A histidine on one of the target's helices sits among the phenylalanines of a 72-residue minibinder. The target is a phage tail assembly protein from Salinisphaera, possibly a single domain of it. Every structure and binding effect described here is computed, not measured.

Target: MEQVNDVTVRFERDEEIDREQLKVALPATIVVGLISPKEFGGERRTELTFEEATGEHIEKINKAGNERAQHEVAMRVIGECCGLGPNEVKALGGRDIARLSDVLGYFLGSESAPTDSAGR

Starting binder: FNFFAFGFFMFMAAEEIKDNGEPNHFSEQDFREAFPKAPPRYIEMYREFLEAALNGDDARVDELLKEVAAEQ

The predicted pose of the binder on its target:
């Protein structure tokens, strides 16, 4: 029963995102170690802190008019949750992009998201 | 298999190829490592997607993105 709103889960740079662990721990914050660290604004980033997606973020994804628009909005939402602009998100490695989309899916799955991890 | 994540990976790959002319971090091998449980059909679909993107075949790129979206 016990609710812990400050729960943070960490995935090291070569760990898979464990969706079952997330469903049990229900973290509001997820730290993702980057497989391919990047330099943003003169700072080398070896990890990203993914803050909880808001209802507004989820609504924007759900209201996108087509699949391309939905993915573009998703890219921006990932950026907002991680404190990155769109060009910084585009600079991330492919495996890290896949890992971040899994984290987004976890947050979307706690809502009635029609196109992501809900029901999967 | 997470079809949204698959479609998102395809979208990002197409953007990288558009910007740089190469898949770079979105190669077929990167896809296999990112989606280790992908059924073989979707590995083949991704390979076809990369070829279409590299050839500038925008119609085929869009068609494949729609196909993945429809699998949801």
């Amino acid at each position: 029963m016990e609710q812990v709103n400050d729960v943070t889960v960490r995935f090291e740079r070569d760990e898979e995102i464990d969706r079952e662990q997330l469903k049990v721990a229900l973290p509001a914050t997820i730290v993702v170690g980057l497989i391919s660290p990047k330099e943003f604004g003169g700072e080398r980033r070896t990890e990203l802190t993914f803050e909880e997606a808001t209802g507004e973020h989820i609504e924007k994804i759900n209201k996108a008019g087509n699949e391309r628009a939905q993915h573009e909005v998703a890219m921006r939402v990932i950026g907002e949750c991680c404190g990155l602009g769109p060009n910084e998100v585009k600079a991330l490695g492919g495996r890290d992009i896949a890992r971040l989309s899994d984290v987004l899916g976890y947050f979307l799955g706690s809502e009635s998201a029609p196109t992501d991890s809900a029901g999967r | 298999f997470n079809f949204f994540a698959f479609g998102f990976f395809m979208f990002m790959a197409a953007e990288e190829i558009k910007d740089n002319g190469e898949p770079n971090h979105f190669s077929e091998q990167d896809f296999r490592e990112a989606f280790p449980k992908a059924p073989p059909r979707y590995i083949e679909m991704y390979r076809e997607f990369l070829e279409a993107a590299l050839n500038g075949d925008d119609a085929r790129v869009d068609e494949l993105l729609k196909e993945v979206a429809a699998e949801q």

That histidine, His71, belongs to a hydrophobic patch with the target's Met75, Ile78 and Ile97, bordered by charged Arg68, Lys90, Arg95 and Asp102. The binder's first helix lies across the patch. Mutations always refer to the binder, and each variant is compared with the working design, the best so far.

## Variant 1

What does p.Gly7Leu + p.Gln72Asp do to the starting binder?

Prediction: Binding is greatly reduced. Gly7, in helix 1, only grazes target His71, and terminal Gln72 has no stable partner. Leucine may crowd the histidine, but the variant cannot be placed reliably on the target.

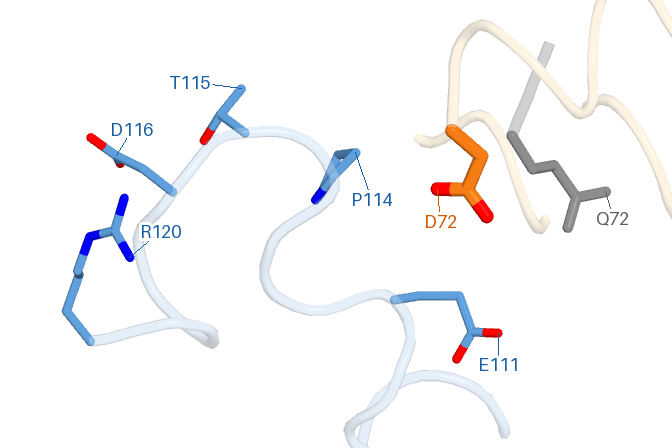
p.Gln72Asp with target Glu111, Pro114, Thr115, Asp116 and Arg120; close-ups show old side chains gray, new ones orange and target residues blue. Here and below, any dashes link polar atoms that lie close in one sampled model; the description keeps to bonds found in a majority of the models.

## Variant 2

How does p.Phe3Leu + p.Phe35Met + p.Asp62Glu fare?

Prediction: It scores far below the working design. Loop residue 35 loses its packing against target Ala98. In helix 4, Glu62 keeps the salt bridge to target Arg68 but nears the like-charged Glu67. Either could hurt, while position 3 stays off the interface.

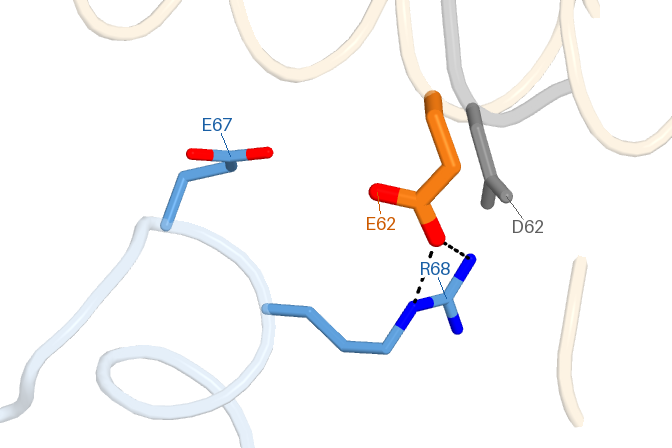
p.Asp62Glu with target Glu67 and Arg68.

## Variant 3

What follows from p.Ala5Ser + p.Phe11Tyr, both in helix 1?

Prediction: Binding is improved. Ala5 merely brushed target Ser101 and Asp102, whereas serine hydrogen-bonds to both. Tyr11 retains phenylalanine's packing on target Arg68, His71 and Glu72. Hydroxyls plausibly suit these polar edges, though neither mutation is tested alone. Both enter the working design.

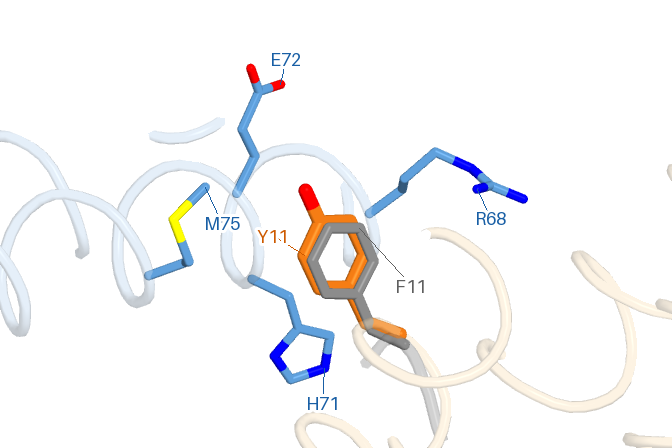
p.Phe11Tyr with target Arg68, His71, Glu72 and Met75.

## Variant 4

What is the effect of p.Phe8Leu + p.Phe26Met?

Prediction: Affinity decreases. From helix 1, Phe8 spans target His71, Ala74, Met75, Ile78, Ile97 and Ser101, but leucine reaches only His71. Loop residue 26 keeps target Ile97 and loses Gly94. The aromatic rings probably cover this surface more fully.

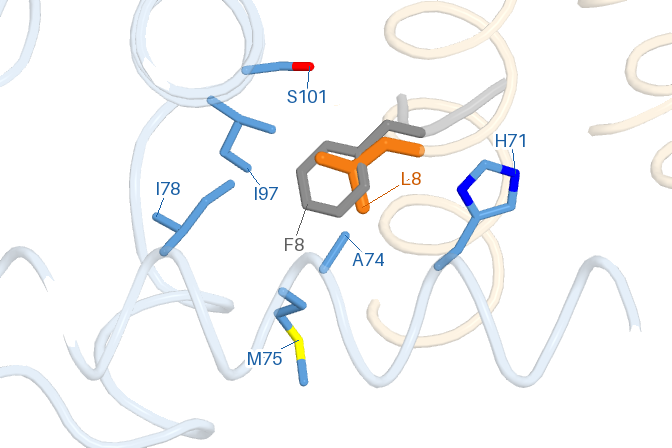
p.Phe8Leu with target His71, Ala74, Met75, Ile78, Ile97 and Ser101.

## Variant 5

Where does p.Tyr11Leu + p.Asp19Glu + p.Lys66Phe lead?

Prediction: A much weaker binder is expected, with no dependable bound model. The mutations remove the ring lying against target His71, lengthen an acid near target Lys90, and replace a helix 4 lysine resting on target Glu67. Their separate effects are unknown.

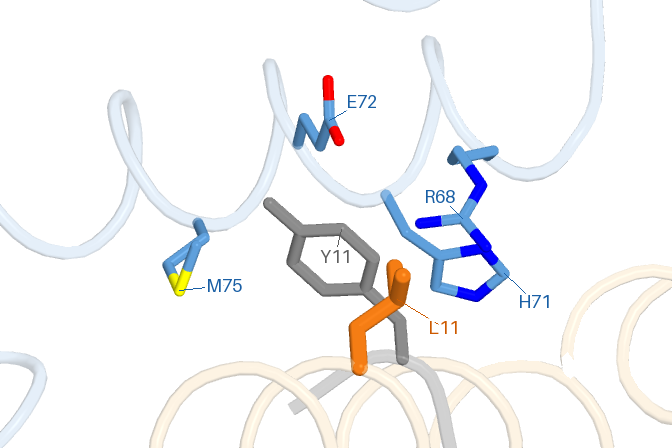
p.Tyr11Leu with target Arg68, His71, Glu72 and Met75.

## Variant 6

How does p.Phe8Val + p.Asp30Glu + p.Glu33Gln compare?

Prediction: Binding is sharply reduced. Val8 touches only target Met75 and Ser101. In helix 2, Glu30 gains a salt bridge to target Arg95, while Gln33 trades its own for a hydrogen bond. With that charge pairing relocated, lost packing at position 8 seems the likelier cause.

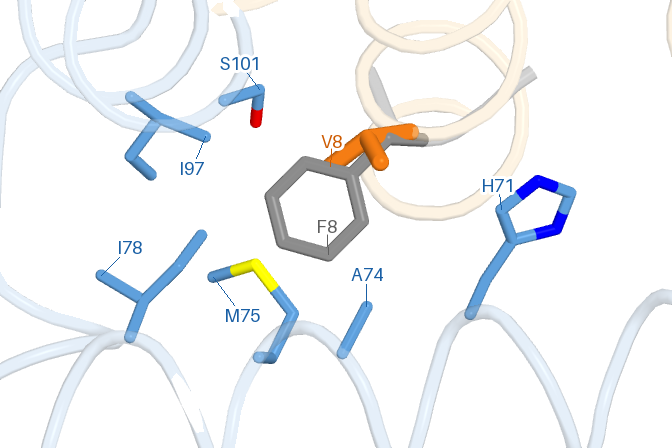
p.Phe8Val with target His71, Ala74, Met75, Ile78, Ile97 and Ser101.

## Variant 7

What happens with p.Gly7Phe + p.Asp19Glu?

Prediction: Affinity decreases steeply. No trustworthy complex emerges, as in the variant carrying Leu7. There may be little room for a side chain beside target His71, although both variants also carry another mutation.

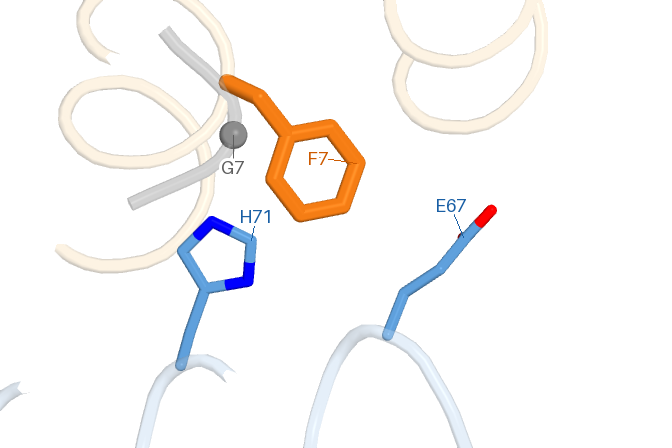
p.Gly7Phe with target Glu67 and His71.

## Variant 8

What does p.Phe9Met + p.Met12Ile do in helix 1?

Prediction: The variant scores well below the working design. Met9 still rests on target Gly94, but Ile12 keeps only target Ile97, losing Met75 and Lys90. The shorter, branched side chain apparently lacks methionine's reach.

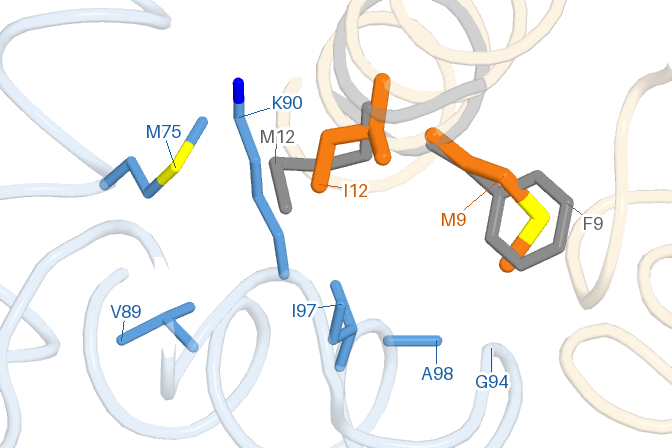
p.Met12Ile and p.Phe9Met with target Met75, Val89, Lys90, Gly94, Ile97 and Ala98.

## Variant 9

How does the binder respond to p.Phe35Ile + p.Asp62Gln?

Prediction: Binding is heavily reduced, and its geometry is uncertain. Phe35 had packed against target Ala98, and neutral glutamine cannot reproduce Asp62's salt bridge to target Arg68. Either loss may contribute.

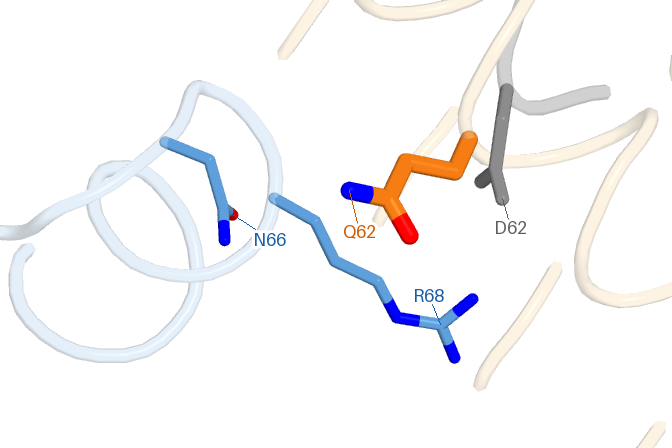
p.Asp62Gln with target Asn66 and Arg68.

## Variant 10

What comes of p.Phe4Val + p.Phe9Tyr + p.Glu33Val?

Prediction: This is expected to be a far weaker binder. Val4, in helix 1, hardly reaches target His71, where phenylalanine packed. Val33 still touches target Arg95 but has no charge to pair with it. These losses may outweigh Tyr9's added contact with target Ala98.

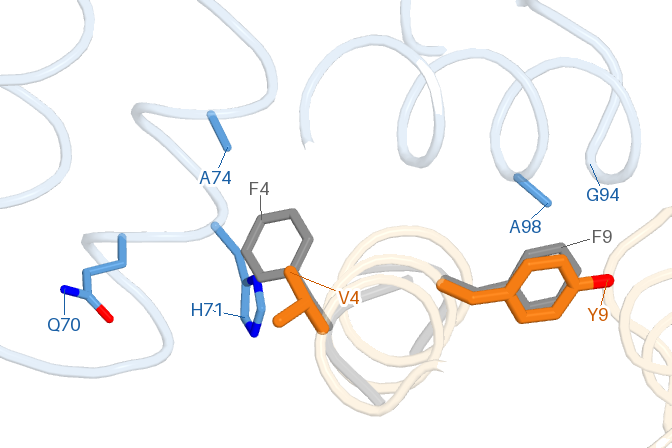
p.Phe4Val and p.Phe9Tyr with target Gln70, His71, Ala74, Gly94 and Ala98.

## Variant 11

What about p.Met12Ile + p.Ala34Met + p.Val61Leu?

Prediction: Affinity decreases greatly. Ile12 returns, now with bulkier residues facing target Arg95 from helix 2 and Arg68 from helix 4. The result fits a need for reach at position 12, but no reliable complex is available to check this.

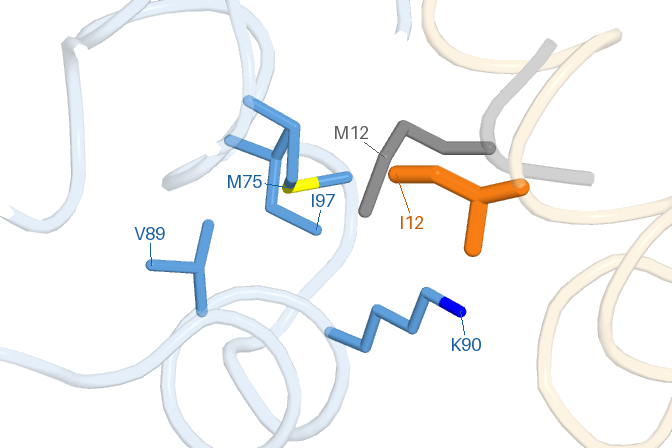
p.Met12Ile with target Met75, Val89, Lys90 and Ile97.

## Variant 12

What changes with p.Ser5Lys + p.Asp19Glu + p.His25Gly?

Prediction: Binding is greatly improved. Lys5 exchanges serine's hydrogen bonds for a salt bridge to target Asp102 and packs along Ala98. In the loop, Gly25 gives up histidine's contacts with target Lys90 through Gly93 but keeps the backbone hydrogen bond to Gly94. Glu19 has no lasting contact.

Elsewhere, binder Asp30 gains a salt bridge to target Arg95, and binder Met12 reaches target Val89. Better charge pairing and a closer-fitting loop may explain the gain, though the credit cannot be divided. All three mutations join the working design.

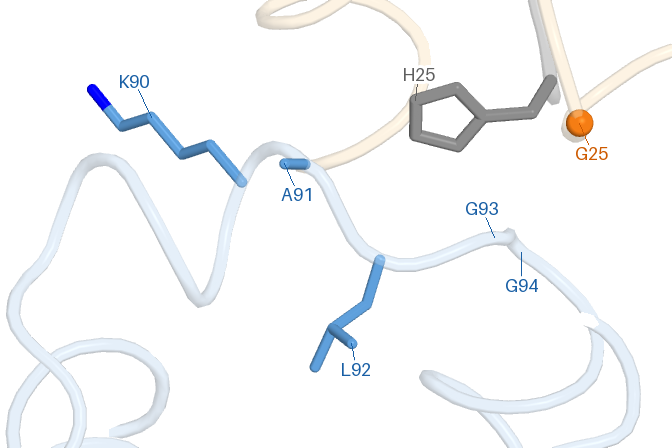
p.His25Gly with target Lys90, Ala91, Leu92, Gly93 and Gly94.

## Variant 13

How does p.Phe4Glu + p.Tyr11Asn + p.Ala69Tyr perform?

Prediction: It scores far below the working design and has no convincing bound arrangement. Polar side chains replace rings flanking target His71, and helix 4 gains bulk beside target Glu67. Lost aromatic packing is a plausible cause.

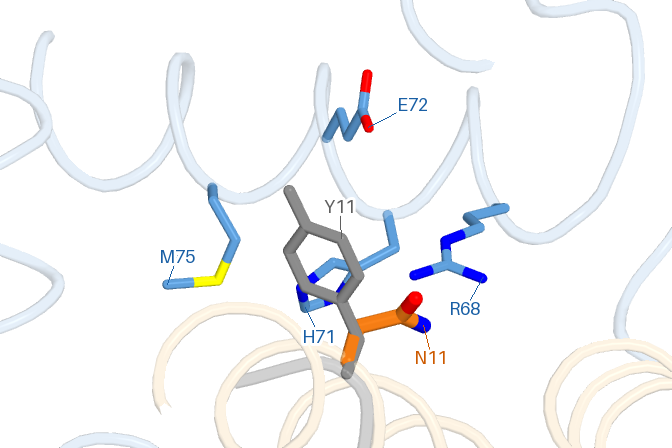
p.Tyr11Asn with target Arg68, His71, Glu72 and Met75.

## Variant 14

What results from p.Lys5Ala + p.Phe9Tyr + p.Leu65Tyr?

Prediction: Binding is strongly reduced. Tyr9 adds packing on target Ala98, as Tyr65 in helix 4 does on target Arg68. However, Ala5 cannot pair with target Asp102, and the binder loses its Gly25 backbone bond and Asp30 salt bridge. The extra packing apparently fails to compensate.

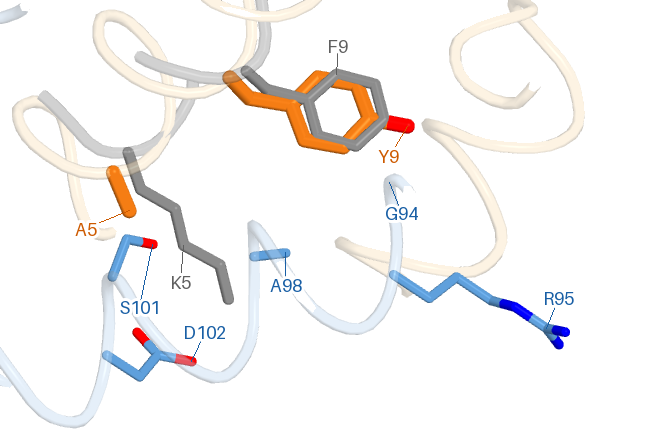
p.Lys5Ala and p.Phe9Tyr with target Gly94, Arg95, Ala98, Ser101 and Asp102.

## Variant 15

What does p.Glu15Arg + p.Lys66Pro bring?

Prediction: A large decrease in affinity. In helix 1, Arg15 turns a salt bridge with target Lys90 into a like-charge encounter, although binder Glu19 now pairs with that lysine. Pro66 loses a faint contact with target Glu67 and may also distort helix 4.

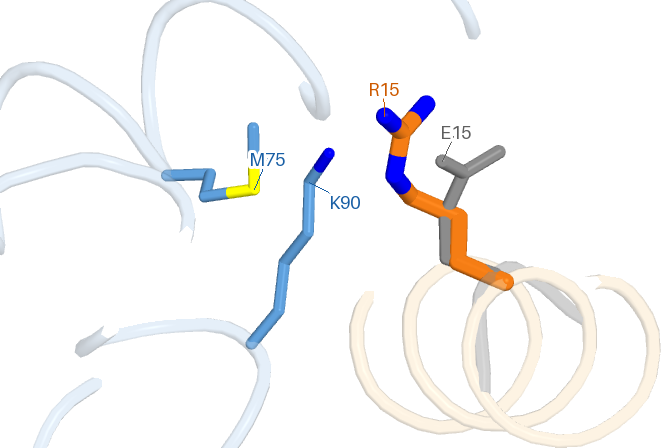
p.Glu15Arg with target Met75 and Lys90.

## Variant 16

Where does p.Lys5Gln + p.Met12Phe leave the binder?

Prediction: It is expected to bind much more weakly. Gln5 hydrogen-bonds to target Ala98's backbone, Ser101 and Asp102, but forms no salt bridge. Phe12 keeps methionine's partners, while binder Tyr11 loses target Arg68 and binder Asp30 loses its bridge to Arg95. The missing charge or the rigid ring could be responsible.

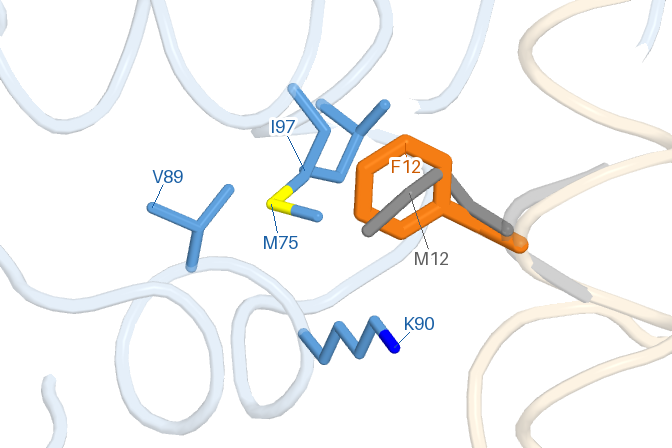
p.Met12Phe with target Met75, Val89, Lys90 and Ile97.

## Variant 17

What is the outcome of p.Lys5Ala + p.Tyr11Phe + p.Ser27Thr?

Prediction: Affinity decreases substantially. Phe11 packs on the same target residues as tyrosine, and loop position 27 remains off the interface. Losing Lys5's salt bridge to target Asp102 is the most visible explanation, even though binder Asn2 now hydrogen-bonds to that aspartate.

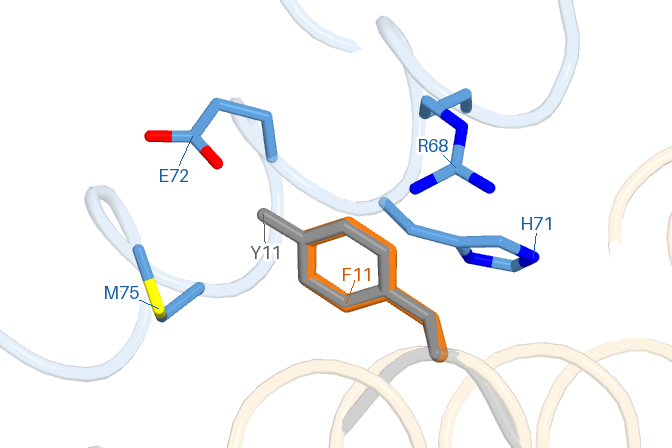
p.Tyr11Phe with target Arg68, His71, Glu72 and Met75.

## Variant 18

How does p.Phe9Thr + p.Tyr11Ile turn out?

Prediction: Binding is severely reduced, with no credible placement on the target. Rings that covered target Gly94 and His71 give way to smaller, beta-branched residues, which probably pack less well and may destabilize helix 1.

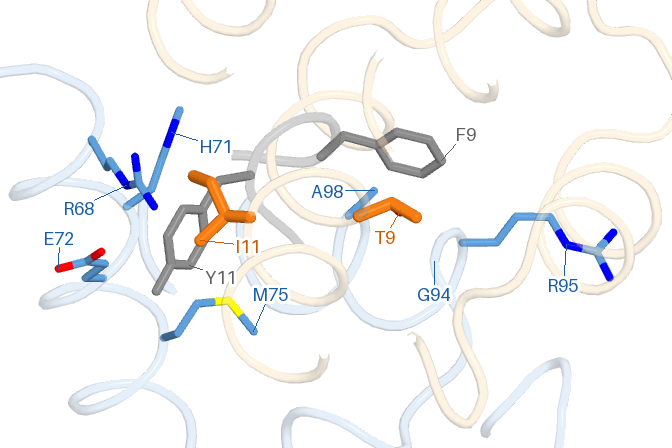
p.Tyr11Ile and p.Phe9Thr with target Arg68, His71, Glu72, Met75, Gly94, Arg95 and Ala98.

## Variant 19

What happens with p.Lys5Ala + p.Tyr11Phe + p.Phe26Tyr?

Prediction: The variant scores far below the working design. Phe11 preserves its packing, but Ala5 again forfeits the salt bridge to target Asp102. Tyr26 keeps target Gly94 and loses Ile97, perhaps because a hydroxyl suits that nonpolar spot poorly. The binder's Gly25 backbone bond and Asp30 salt bridge also disappear.

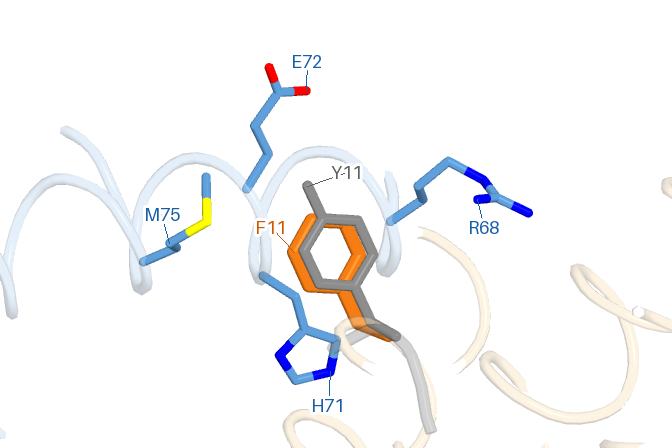
p.Tyr11Phe with target Arg68, His71, Glu72 and Met75.

## What the target wants

The best design is variant 12, which differs from the start by p.Ala5Lys + p.Phe11Tyr + p.Asp19Glu + p.His25Gly. Its interface is confidently modelled, and it is predicted to be a much stronger binder.

Final binder: FNFFKFGFFMYMAAEEIKENGEPNGFSEQDFREAFPKAPPRYIEMYREFLEAALNGDDARVDELLKEVAAEQ

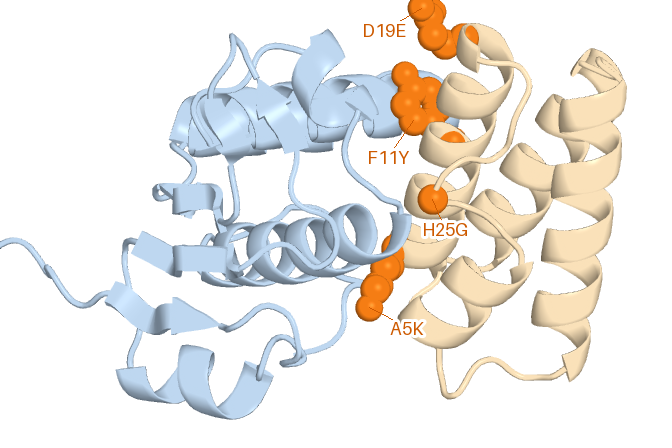
The final complex, with the target pale blue, the binder pale orange and side chains that differ from the start as orange spheres.

Because mutations came in groups, preferences at single positions are inferences. The predictions favor a hydrophobic face on helix 1: Phe8 spanning the central patch, Phe4 and Tyr11 flanking target His71, and flexible Met12 reaching target Met75, Val89 and Ile97. Binder Phe9 and Phe26 cover target Gly94, while Gly25 bonds to its backbone.

Around the rim, they favor opposite charges: binder Lys5 for target Asp102, Glu15 for Lys90, Asp30 and Glu33 for Arg95, and Asp62 for Arg68. They argue against bulk at binder position 7, smaller nonaromatic residues at 4, 8 or 11, a branched side chain at 12, loss of the positive charge at 5, and a positive charge at 15.